The starting design was a 122-residue nanobody directed at a fimbrial outer membrane usher protein from Escherichia, possibly a single domain of it.

Target sequence: MLKKNISSVVPTQGALVRANFDTRIGVRALITVTQGGKPVPFGSLVRENSTGITSMVGDDGQVYLSGAPLSGELLVQWGDGANSRCIAHYVLPKQSLQQAVTVISAVCTHPGS

Starting nanobody: QVQLQESGGGLVQAGGSLRLSCAASGNISSINPMGWYRQAPGKEREFVAGINDVGRALYADSVKGRFTISRDNAKNTVYLQMNSLKPEDTAVYYCAVFLIDERDRGWFDRYWGQGTQVTVSS

Predicted starting complex, target first:
Amino acid sequence: MLKKNISSVVPTQGALVRANFDTRIGVRALITVTQGGKPVPFGSLVRENSTGITSMVGDDGQVYLSGAPLSGELLVQWGDGANSRCIAHYVLPKQSLQQAVTVISAVCTHPGS
Amino acid sequence: QVQLQESGGGLVQAGGSLRLSCAASGNISSINPMGWYRQAPGKEREFVAGINDVGRALYADSVKGRFTISRDNAKNTVYLQMNSLKPEDTAVYYCAVFLIDERDRGWFDRYWGQGTQVTVSS
């Protein structure tokens, strides 16, 4: 069973059930994620820890998030083992709430030893 | 346990099209995301396309504009529409699905399909 839609709102006149996922309130961010000075691998999986929002790493370590909190943790994974994972902490300026997209960088470090 | 069944591969001439399908079954709650990888002989397996549960997709540069990934969440099925195929697209294509493992602090467990051969003749 795939991840479910859990909105309690169903539009009887048809305007809006998609709104529960397509109108997610929060910040849009483009975050360049690096580990050891290098971009994290293209196609890496990303999950924002507090919200469960998922994304994937594009070119040059870039991760697009929609509906993200102003600060959080990104779990970044490109393989099955502990050496194929890292965690990036990010903080967005408060002005991000009024901007279409905020662009920042974050350093990704091994999740522990 | 998750099981994946790919289909839709085959032999096609350059410029042609194929549509791959991958149906996931078993204990599949929390699948997010799904994707396609490929492996040509003598090369490492590489990412082709991925899609999350709300439909946001990512494509490798080599396939961007030619391939389209989609998913049917009700059927737990991911598709890859491959247009304008080139000989360099020849590879075994693997479906991948990713499940969040709450017992492992929310990291993903990856499950692979058996692969389906795509051969593009010049």

Residues are numbered sequentially along each chain, not by an antibody scheme. All structures and verdicts on binding here came from computation, and none was measured.

The nanobody sat against the target's strands. In CDR3, Trp107 lay across the target's Leu75, Val76, Gln77, Arg85, Ile87 and Pro111. Beside it, Phe108 rested against the target's Leu45, Arg47 and Thr54, with a backbone hydrogen bond to Gln77. The binder's Asp104 and Arg110 formed salt bridges with the target's Arg85 and Asp80. In CDR2, Leu58 covered the target's Phe42, Met56 and Gly58, while the binder's Asn32 and Asn52 hydrogen-bonded to the target's Thr54.

Round 1 changed Gly50 to Tyr in CDR2 and Phe98 to Tyr in CDR3. Versus the starting design, the variant was predicted to be the stronger binder. Gly50 had only grazed the target's Met56, whereas tyrosine reached both Met56 and Leu45, plausibly filling space over these nonpolar residues. Residue 98 stayed against Leu45. Elsewhere, the binder's Arg105 gained a salt bridge to the target's Glu73 and contact with Ile87, though Asn52 lost its hydrogen bond. Both changes were carried forward.

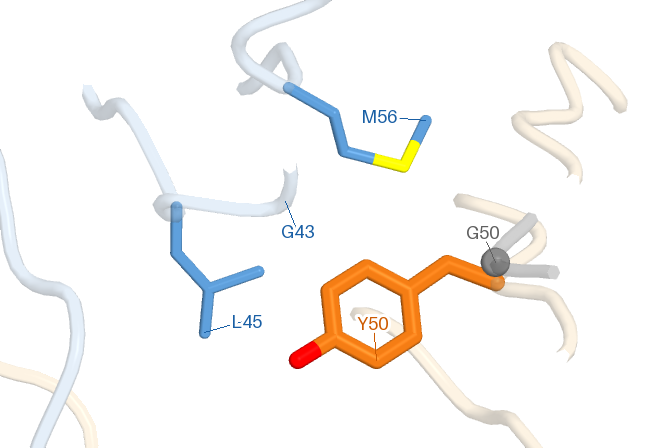
Gly50 to Tyr near the target's Gly43, Leu45 and Met56, with the old side chain gray, the new one orange and target residues blue. In every panel, a dashed line is a polar contact in that particular model; some don't hold up in repeat predictions, and the text doesn't count them.

Round 2 assessed Val54 to Asp and Arg56 to Lys, both in CDR2; the variant outperformed the best design so far in prediction. Neither new side chain held a steady contact, and Arg56 had only brushed the target's Met56, Tyr64 and Ser66. The binder's Asn52 regained its bond to the backbone of the target's Thr54, so the benefit may have been indirect. Both changes were kept.

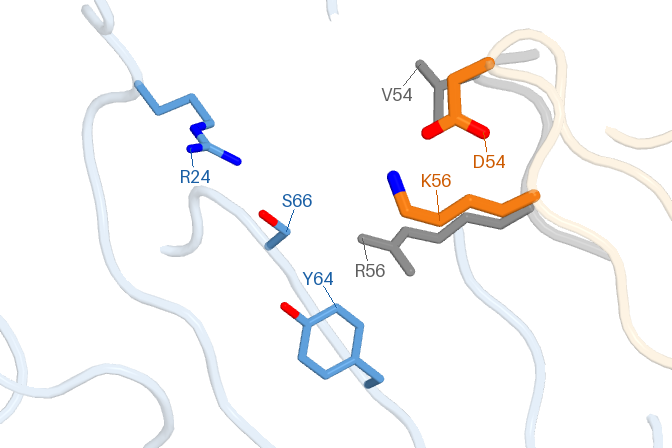
Arg56 to Lys and Val54 to Asp, with the target's Arg24, Tyr64 and Ser66.

In round 3, Pro33 to Ile in CDR1 and Tyr50 to Gly appeared to have no real effect on predicted binding. Isoleucine kept proline's contact with the target's Leu45 and added Thr54 and Met56, perhaps making up for the missing tyrosine ring. The binder's Arg105 lost its contacts with the target's Glu73 and Ile87 at no evident net cost. The best design so far stayed as it was.

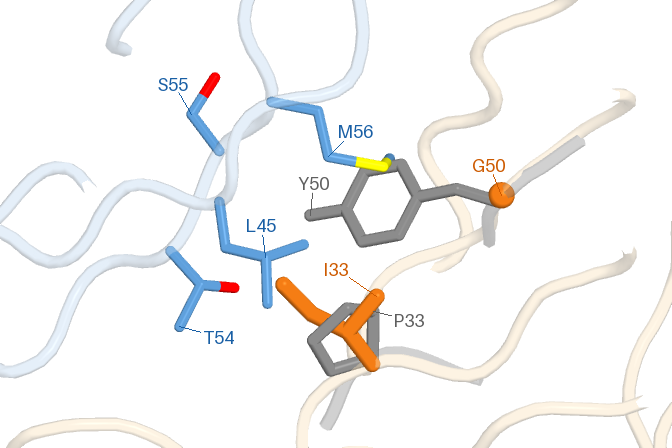
Pro33 to Ile and Tyr50 to Gly, with the target's Leu45, Thr54, Ser55 and Met56.

In the round 4 variant, Tyr50 to His with Phe108 to Tyr, the modelled interaction was greatly weakened. Histidine kept the target's Met56 but lost Leu45. Phe108 had fitted against the target's Leu45, Val46, Arg47, Thr54 and Gln77, whereas tyrosine retained just Leu45 and the backbone bond, suggesting that its hydroxyl was hard to accommodate. Arg105 also lost its partners. The pair was discarded.

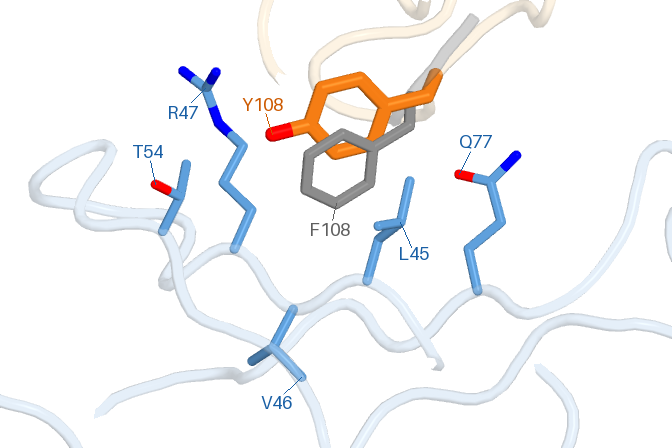
Phe108 to Tyr among the target's Leu45, Val46, Arg47, Thr54 and Gln77.

Round 5 put Tyr59 to Gly and Gly106 to Thr in place, and the binder was expected to bind much worse. Direct contacts explained little, since residue 59 only skimmed the target's Phe42, and residue 106 its Arg47, before and after. The neighbouring Arg105 let go of the target's Glu73 and Ile87, so CDR3 may have needed glycine's backbone freedom, although removing Tyr59 could also have unsettled CDR2. Neither change was kept.

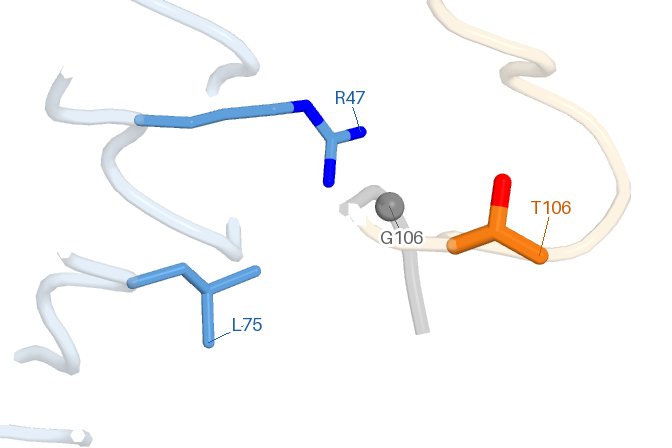
Gly106 to Thr beside the target's Arg47 and Leu75.

Round 6 changed Asn32 to Phe and Leu58 to Tyr. Versus the best design so far, this was predicted to be a far weaker binder. Asn32 had lightly touched the target's Thr54, and phenylalanine found no steady partner. Tyr58 kept the target's Met56 and hydrogen-bonded to Ser55 but gave up Phe42, possibly a poor trade for leucine's nonpolar fit. Phe108 also slipped off the target's Val46. The variant was set aside.

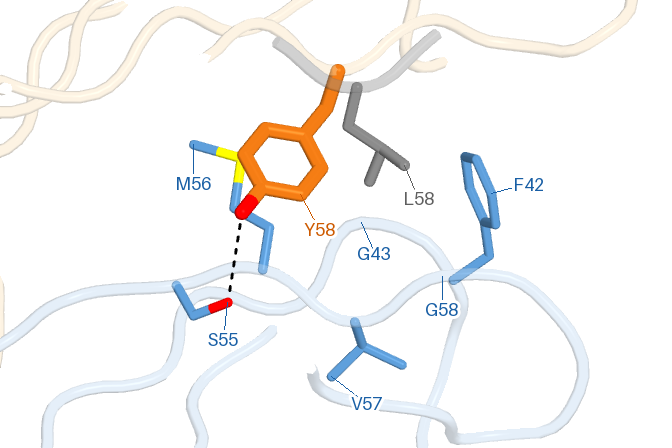
Leu58 to Tyr near the target's Phe42, Ser55, Met56 and Gly58.

Round 7 assessed Tyr50 to Leu and Tyr98 to Trp; the computed binding surpassed that of the best design so far. Leucine kept the target's Met56 and released Leu45, which tryptophan contacted as Tyr98 had. The binder's Asn32 and Asn52 each gained a hydrogen bond to the target's Thr54. A smaller group at 50 and a larger ring at 98 may have seated the loops better, though their contributions could not be separated. Both were carried forward.

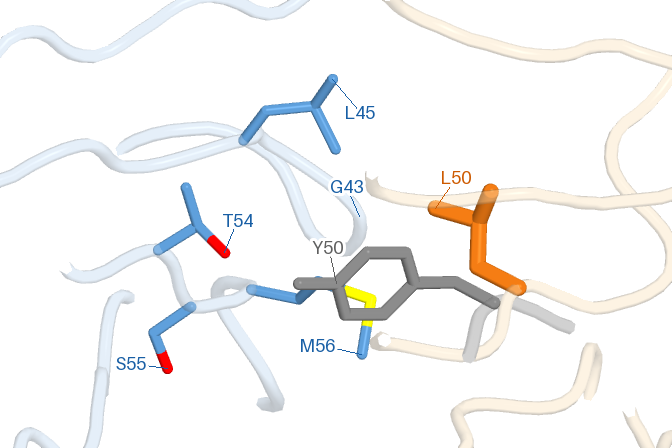
Tyr50 to Leu, with the target's Leu45, Thr54, Ser55 and Met56.

In round 8, Gly106 to Tyr and Trp107 to Val appeared to impair predicted binding severely. The variant could not be placed reliably on the target, so its contacts were unknown. Valine is too small to span the target surface from Leu75 to Pro111 that tryptophan had covered, and tyrosine may have constrained the loop as well. Both were dropped.

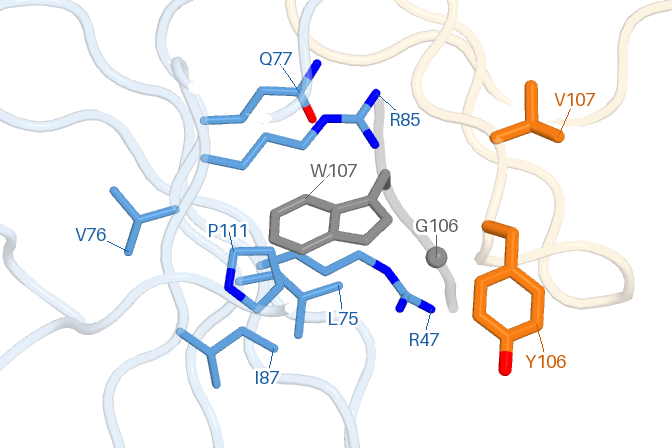
Trp107 to Val and Gly106 to Tyr, laid onto the earlier design's pose, with the target's Arg47, Leu75, Gln77, Arg85, Ile87 and Pro111.

In the round 9 variant, Pro33 to Ile with Leu50 to Gly, the predicted interaction was weakened. Isoleucine touched the target's Leu45 and Met56, while glycine almost lost Met56. The binder's Asn32 bond to the target's Thr54 and the Arg105 bridge to Glu73 disappeared. The same residues had broken even in round 3, but here they displaced leucine in a design that also carried Trp98. They were not adopted.

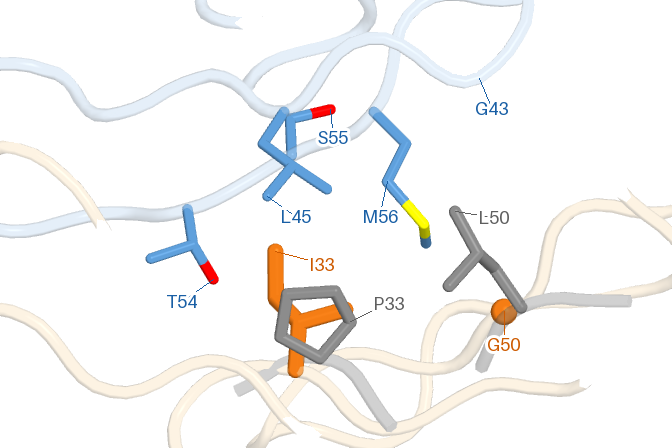
Pro33 to Ile and Leu50 to Gly, with the target's Leu45, Thr54, Ser55 and Met56.

With round 10's Lys56 to Tyr and Trp98 to Tyr in place, the binder plausibly bound worse, as modelled. Tyr56 settled against the target's Met56, which lysine had only brushed, and residue 98 still met Leu45. However, the hydrogen bonds to the target's Thr54 gained in round 7 vanished, as did the Arg105 salt bridge. This fitted a role for Trp98 in supporting those bonds, without isolating it. Lys56 and Trp98 stayed.

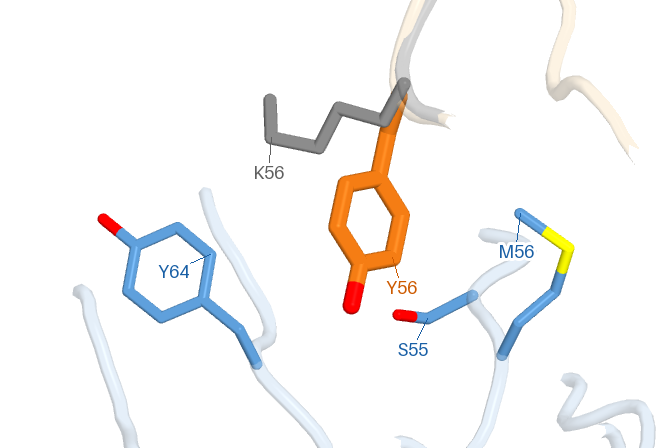
Lys56 to Tyr near the target's Ser55, Met56 and Tyr64.

Round 11 changed Asp54 to Thr and Phe108 to Leu. Versus the best design so far, the variant was predicted to be much the weaker binder. The binder's residue 54 had no steady contact either way. Leu108 kept the target's Leu45 and Gln77, including the backbone bond, but lost Val46, Arg47 and Thr54, and Asn52 lost a hydrogen bond. A branched side chain probably could not fill the site as a flat ring did. The changes were rejected.

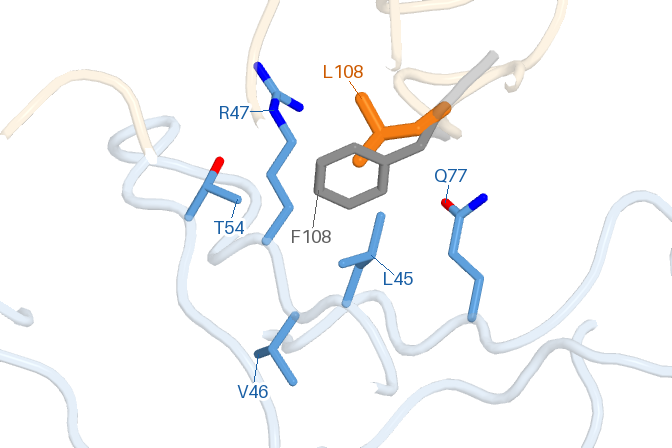
Phe108 to Leu among the target's Leu45, Val46, Arg47, Thr54 and Gln77.

Round 12 assessed Arg105 to Thr and Trp107 to Glu; in prediction, the variant fell far short of the best design so far. Threonine lost the target's Glu73 and Ile87. Glutamate formed a salt bridge with the target's Arg85 but abandoned the rest of tryptophan's footprint, and the binder's Asp104 lost its own bridge to Arg85. One charge pair had thus replaced another while a broad, largely nonpolar contact was lost. Neither change was retained.

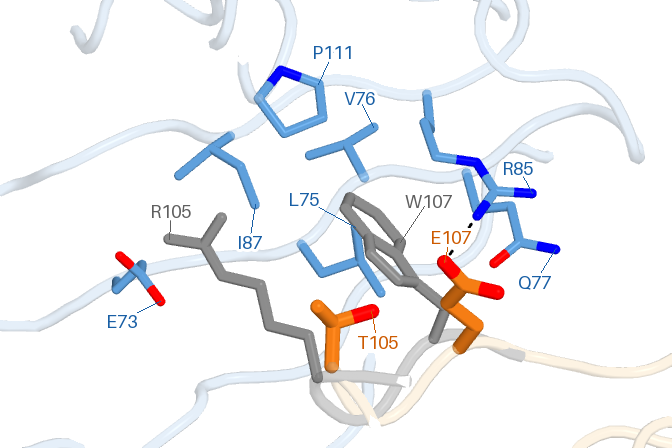
Trp107 to Glu and Arg105 to Thr, with the target's Glu73, Leu75, Gln77, Arg85, Ile87 and Pro111.

In round 13, Leu50 to Glu and Leu58 to Pro appeared to impair modelled binding greatly. Glutamate only skimmed the target's Gly43, Leu45 and Met56, a patch offering no charged partner. Proline kept Phe42 and Met56 but may have strained the binder's backbone. The binder's Asn52 moved against the target's Met56 and lost its hydrogen bonds to Thr54, and new contacts with the target's Gly79 and Asp80 evidently did not compensate. The pair was discarded.

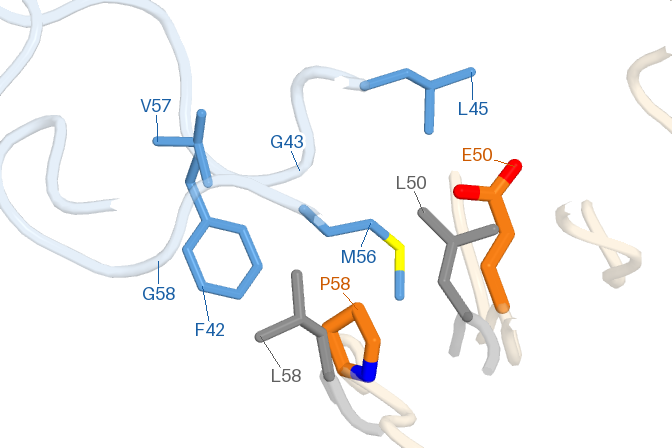
Leu58 to Pro and Leu50 to Glu, with the target's Phe42, Gly43, Leu45 and Met56.

In the round 14 variant, Asp104 to Trp with Trp107 to Tyr, the computed interaction was sharply weakened. Trp104 found no steady contact, and the salt bridge to the target's Arg85 was gone. Tyr107 preserved most of tryptophan's footprint but missed the target's Ile87. The lost charge pair, the smaller ring or both could have been responsible. The best design so far was unchanged.

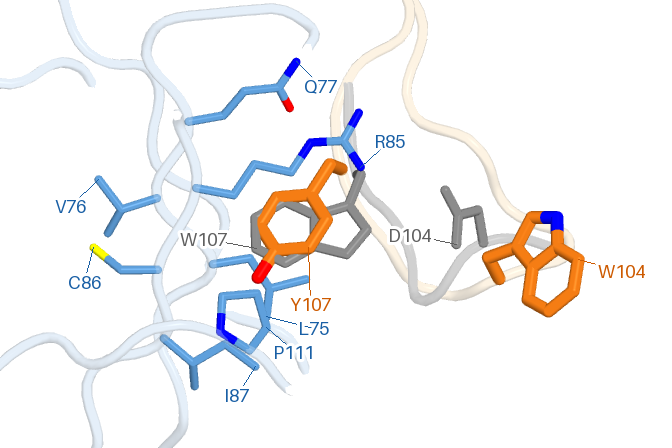
Trp107 to Tyr and Asp104 to Trp, with the target's Leu75, Val76, Gln77, Arg85, Ile87 and Pro111.

With round 15's Arg105 to Leu and Gly106 to Tyr in place, the binder was expected to bind far worse. Arginine had offered a charge to the target's Glu73 and a long side chain to Ile87, and leucine replaced neither contact. Both new residues merely grazed the target's Leu75, so the added bulk bought little. As in rounds 5 and 8, losing Gly106 may also have disturbed the loop. Both were dropped.

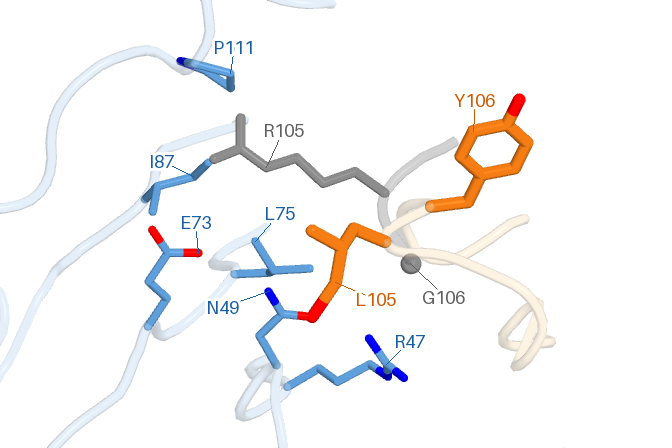
Arg105 to Leu and Gly106 to Tyr, with the target's Arg47, Glu73, Leu75 and Ile87.

Round 16 changed Leu58 to Thr and Phe108 to Tyr. Versus the best design so far, the variant was predicted to be a far weaker binder. Threonine lost the target's Phe42, and tyrosine lost Val46 and Thr54. The nanobody shifted, with its framework Phe47 moving from the target's Phe42 to Met56, its Ile100 leaving Arg47 and its Asn32 losing a hydrogen bond. This echoed round 4, though Tyr108 again came with another change. The variant was set aside.

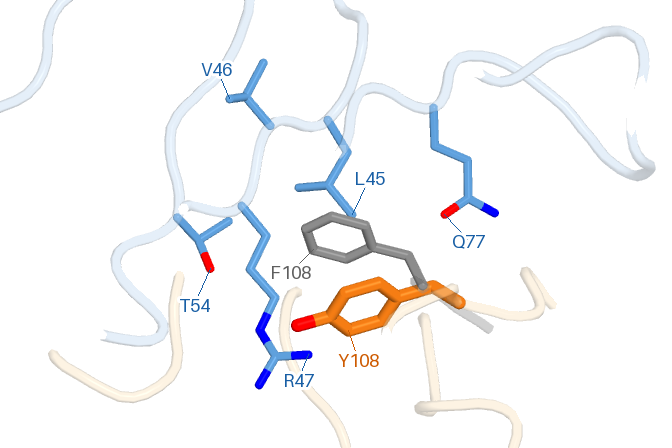
Phe108 to Tyr, with the target's Leu45, Val46, Arg47, Thr54 and Gln77.

Round 17 assessed Leu50 to Gly and Lys56 to Phe; the binder's predicted performance was far below that of the best design so far. Glycine gave up leucine's firm contact with the target's Met56, and phenylalanine only brushed Ser55 and Met56, probably leaving its ring exposed. These modest differences did not fully explain so large a drop. Neither change was kept.

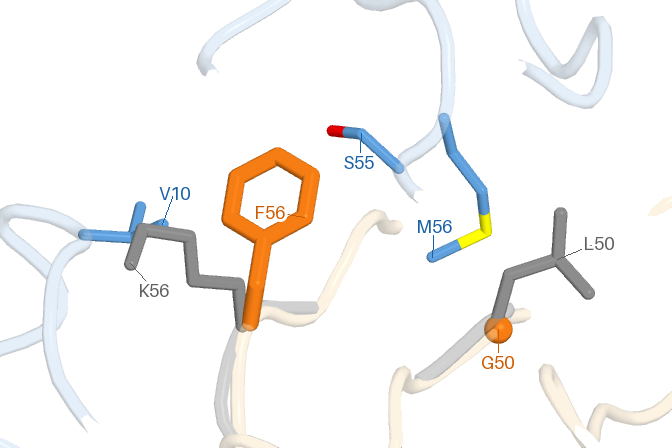
Lys56 to Phe and Leu50 to Gly, with the old binder laid onto the new pose and the target's Val10, Ser55 and Met56.

In round 18, Leu50 to Gly and Phe108 to Trp appeared to impair predicted binding. Glycine again loosened the contact with the target's Met56. Tryptophan kept phenylalanine's partners except the target's Thr54, while Asn52 lost a hydrogen bond and Arg105 its salt bridge. The drop was milder than in the variants with Tyr108 or Leu108, perhaps because tryptophan preserved more of the fit, although the accompanying changes differed. The pair was not adopted.

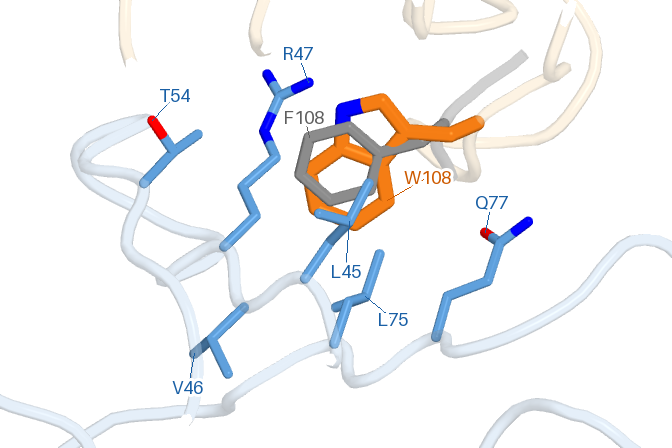
Phe108 to Trp among the target's Leu45, Val46, Arg47, Thr54, Leu75 and Gln77.

The best design overall came from round 7. It differed from the start by Gly50 to Leu, Val54 to Asp, Arg56 to Lys and Phe98 to Trp, and it was predicted to bind far better, with a confidently modelled interface.

Final nanobody: QVQLQESGGGLVQAGGSLRLSCAASGNISSINPMGWYRQAPGKEREFVALINDDGKALYADSVKGRFTISRDNAKNTVYLQMNSLKPEDTAVYYCAVWLIDERDRGWFDRYWGQGTQVTVSS

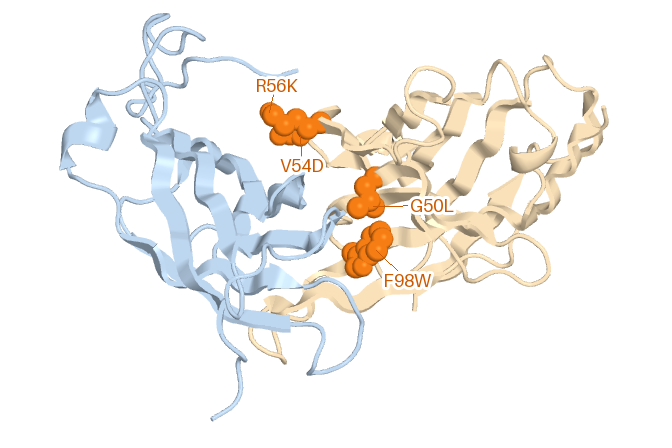
The whole final complex, with the target pale blue, the binder pale orange and the side chains that differ from the start as orange spheres.

For this target, the predictions favored an aromatic core in CDR3, with Trp107 spread over the target's Leu75, Val76, Gln77, Arg85, Ile87 and Pro111, and Phe108 fitted among Leu45, Val46, Arg47, Thr54 and Gln77. Next to it they favored nonpolar cover, with the binder's Pro33 and Trp98 against the target's Leu45, its Leu50 against Met56, and its Leu58 against Phe42 and Met56. The binder's Asn32 and Asn52 supplied hydrogen bonds to the target's Thr54. Complementary charges surrounded the core, pairing the binder's Glu102, Asp104, Arg105 and Arg110 with the target's Arg47, Arg85, Glu73 and Asp80, respectively.

The predictions disfavored variants that replaced Trp107, Phe108, Gly106 or Leu58, removed the charge at 104 or 105, swapped Leu50 for glycine or glutamate, or put an aromatic ring at binder position 56. Since changes always came in pairs, these preferences remained inferences. The favored route was to preserve the CDR3 core and refine the fit around the target's Leu45, Thr54 and Met56.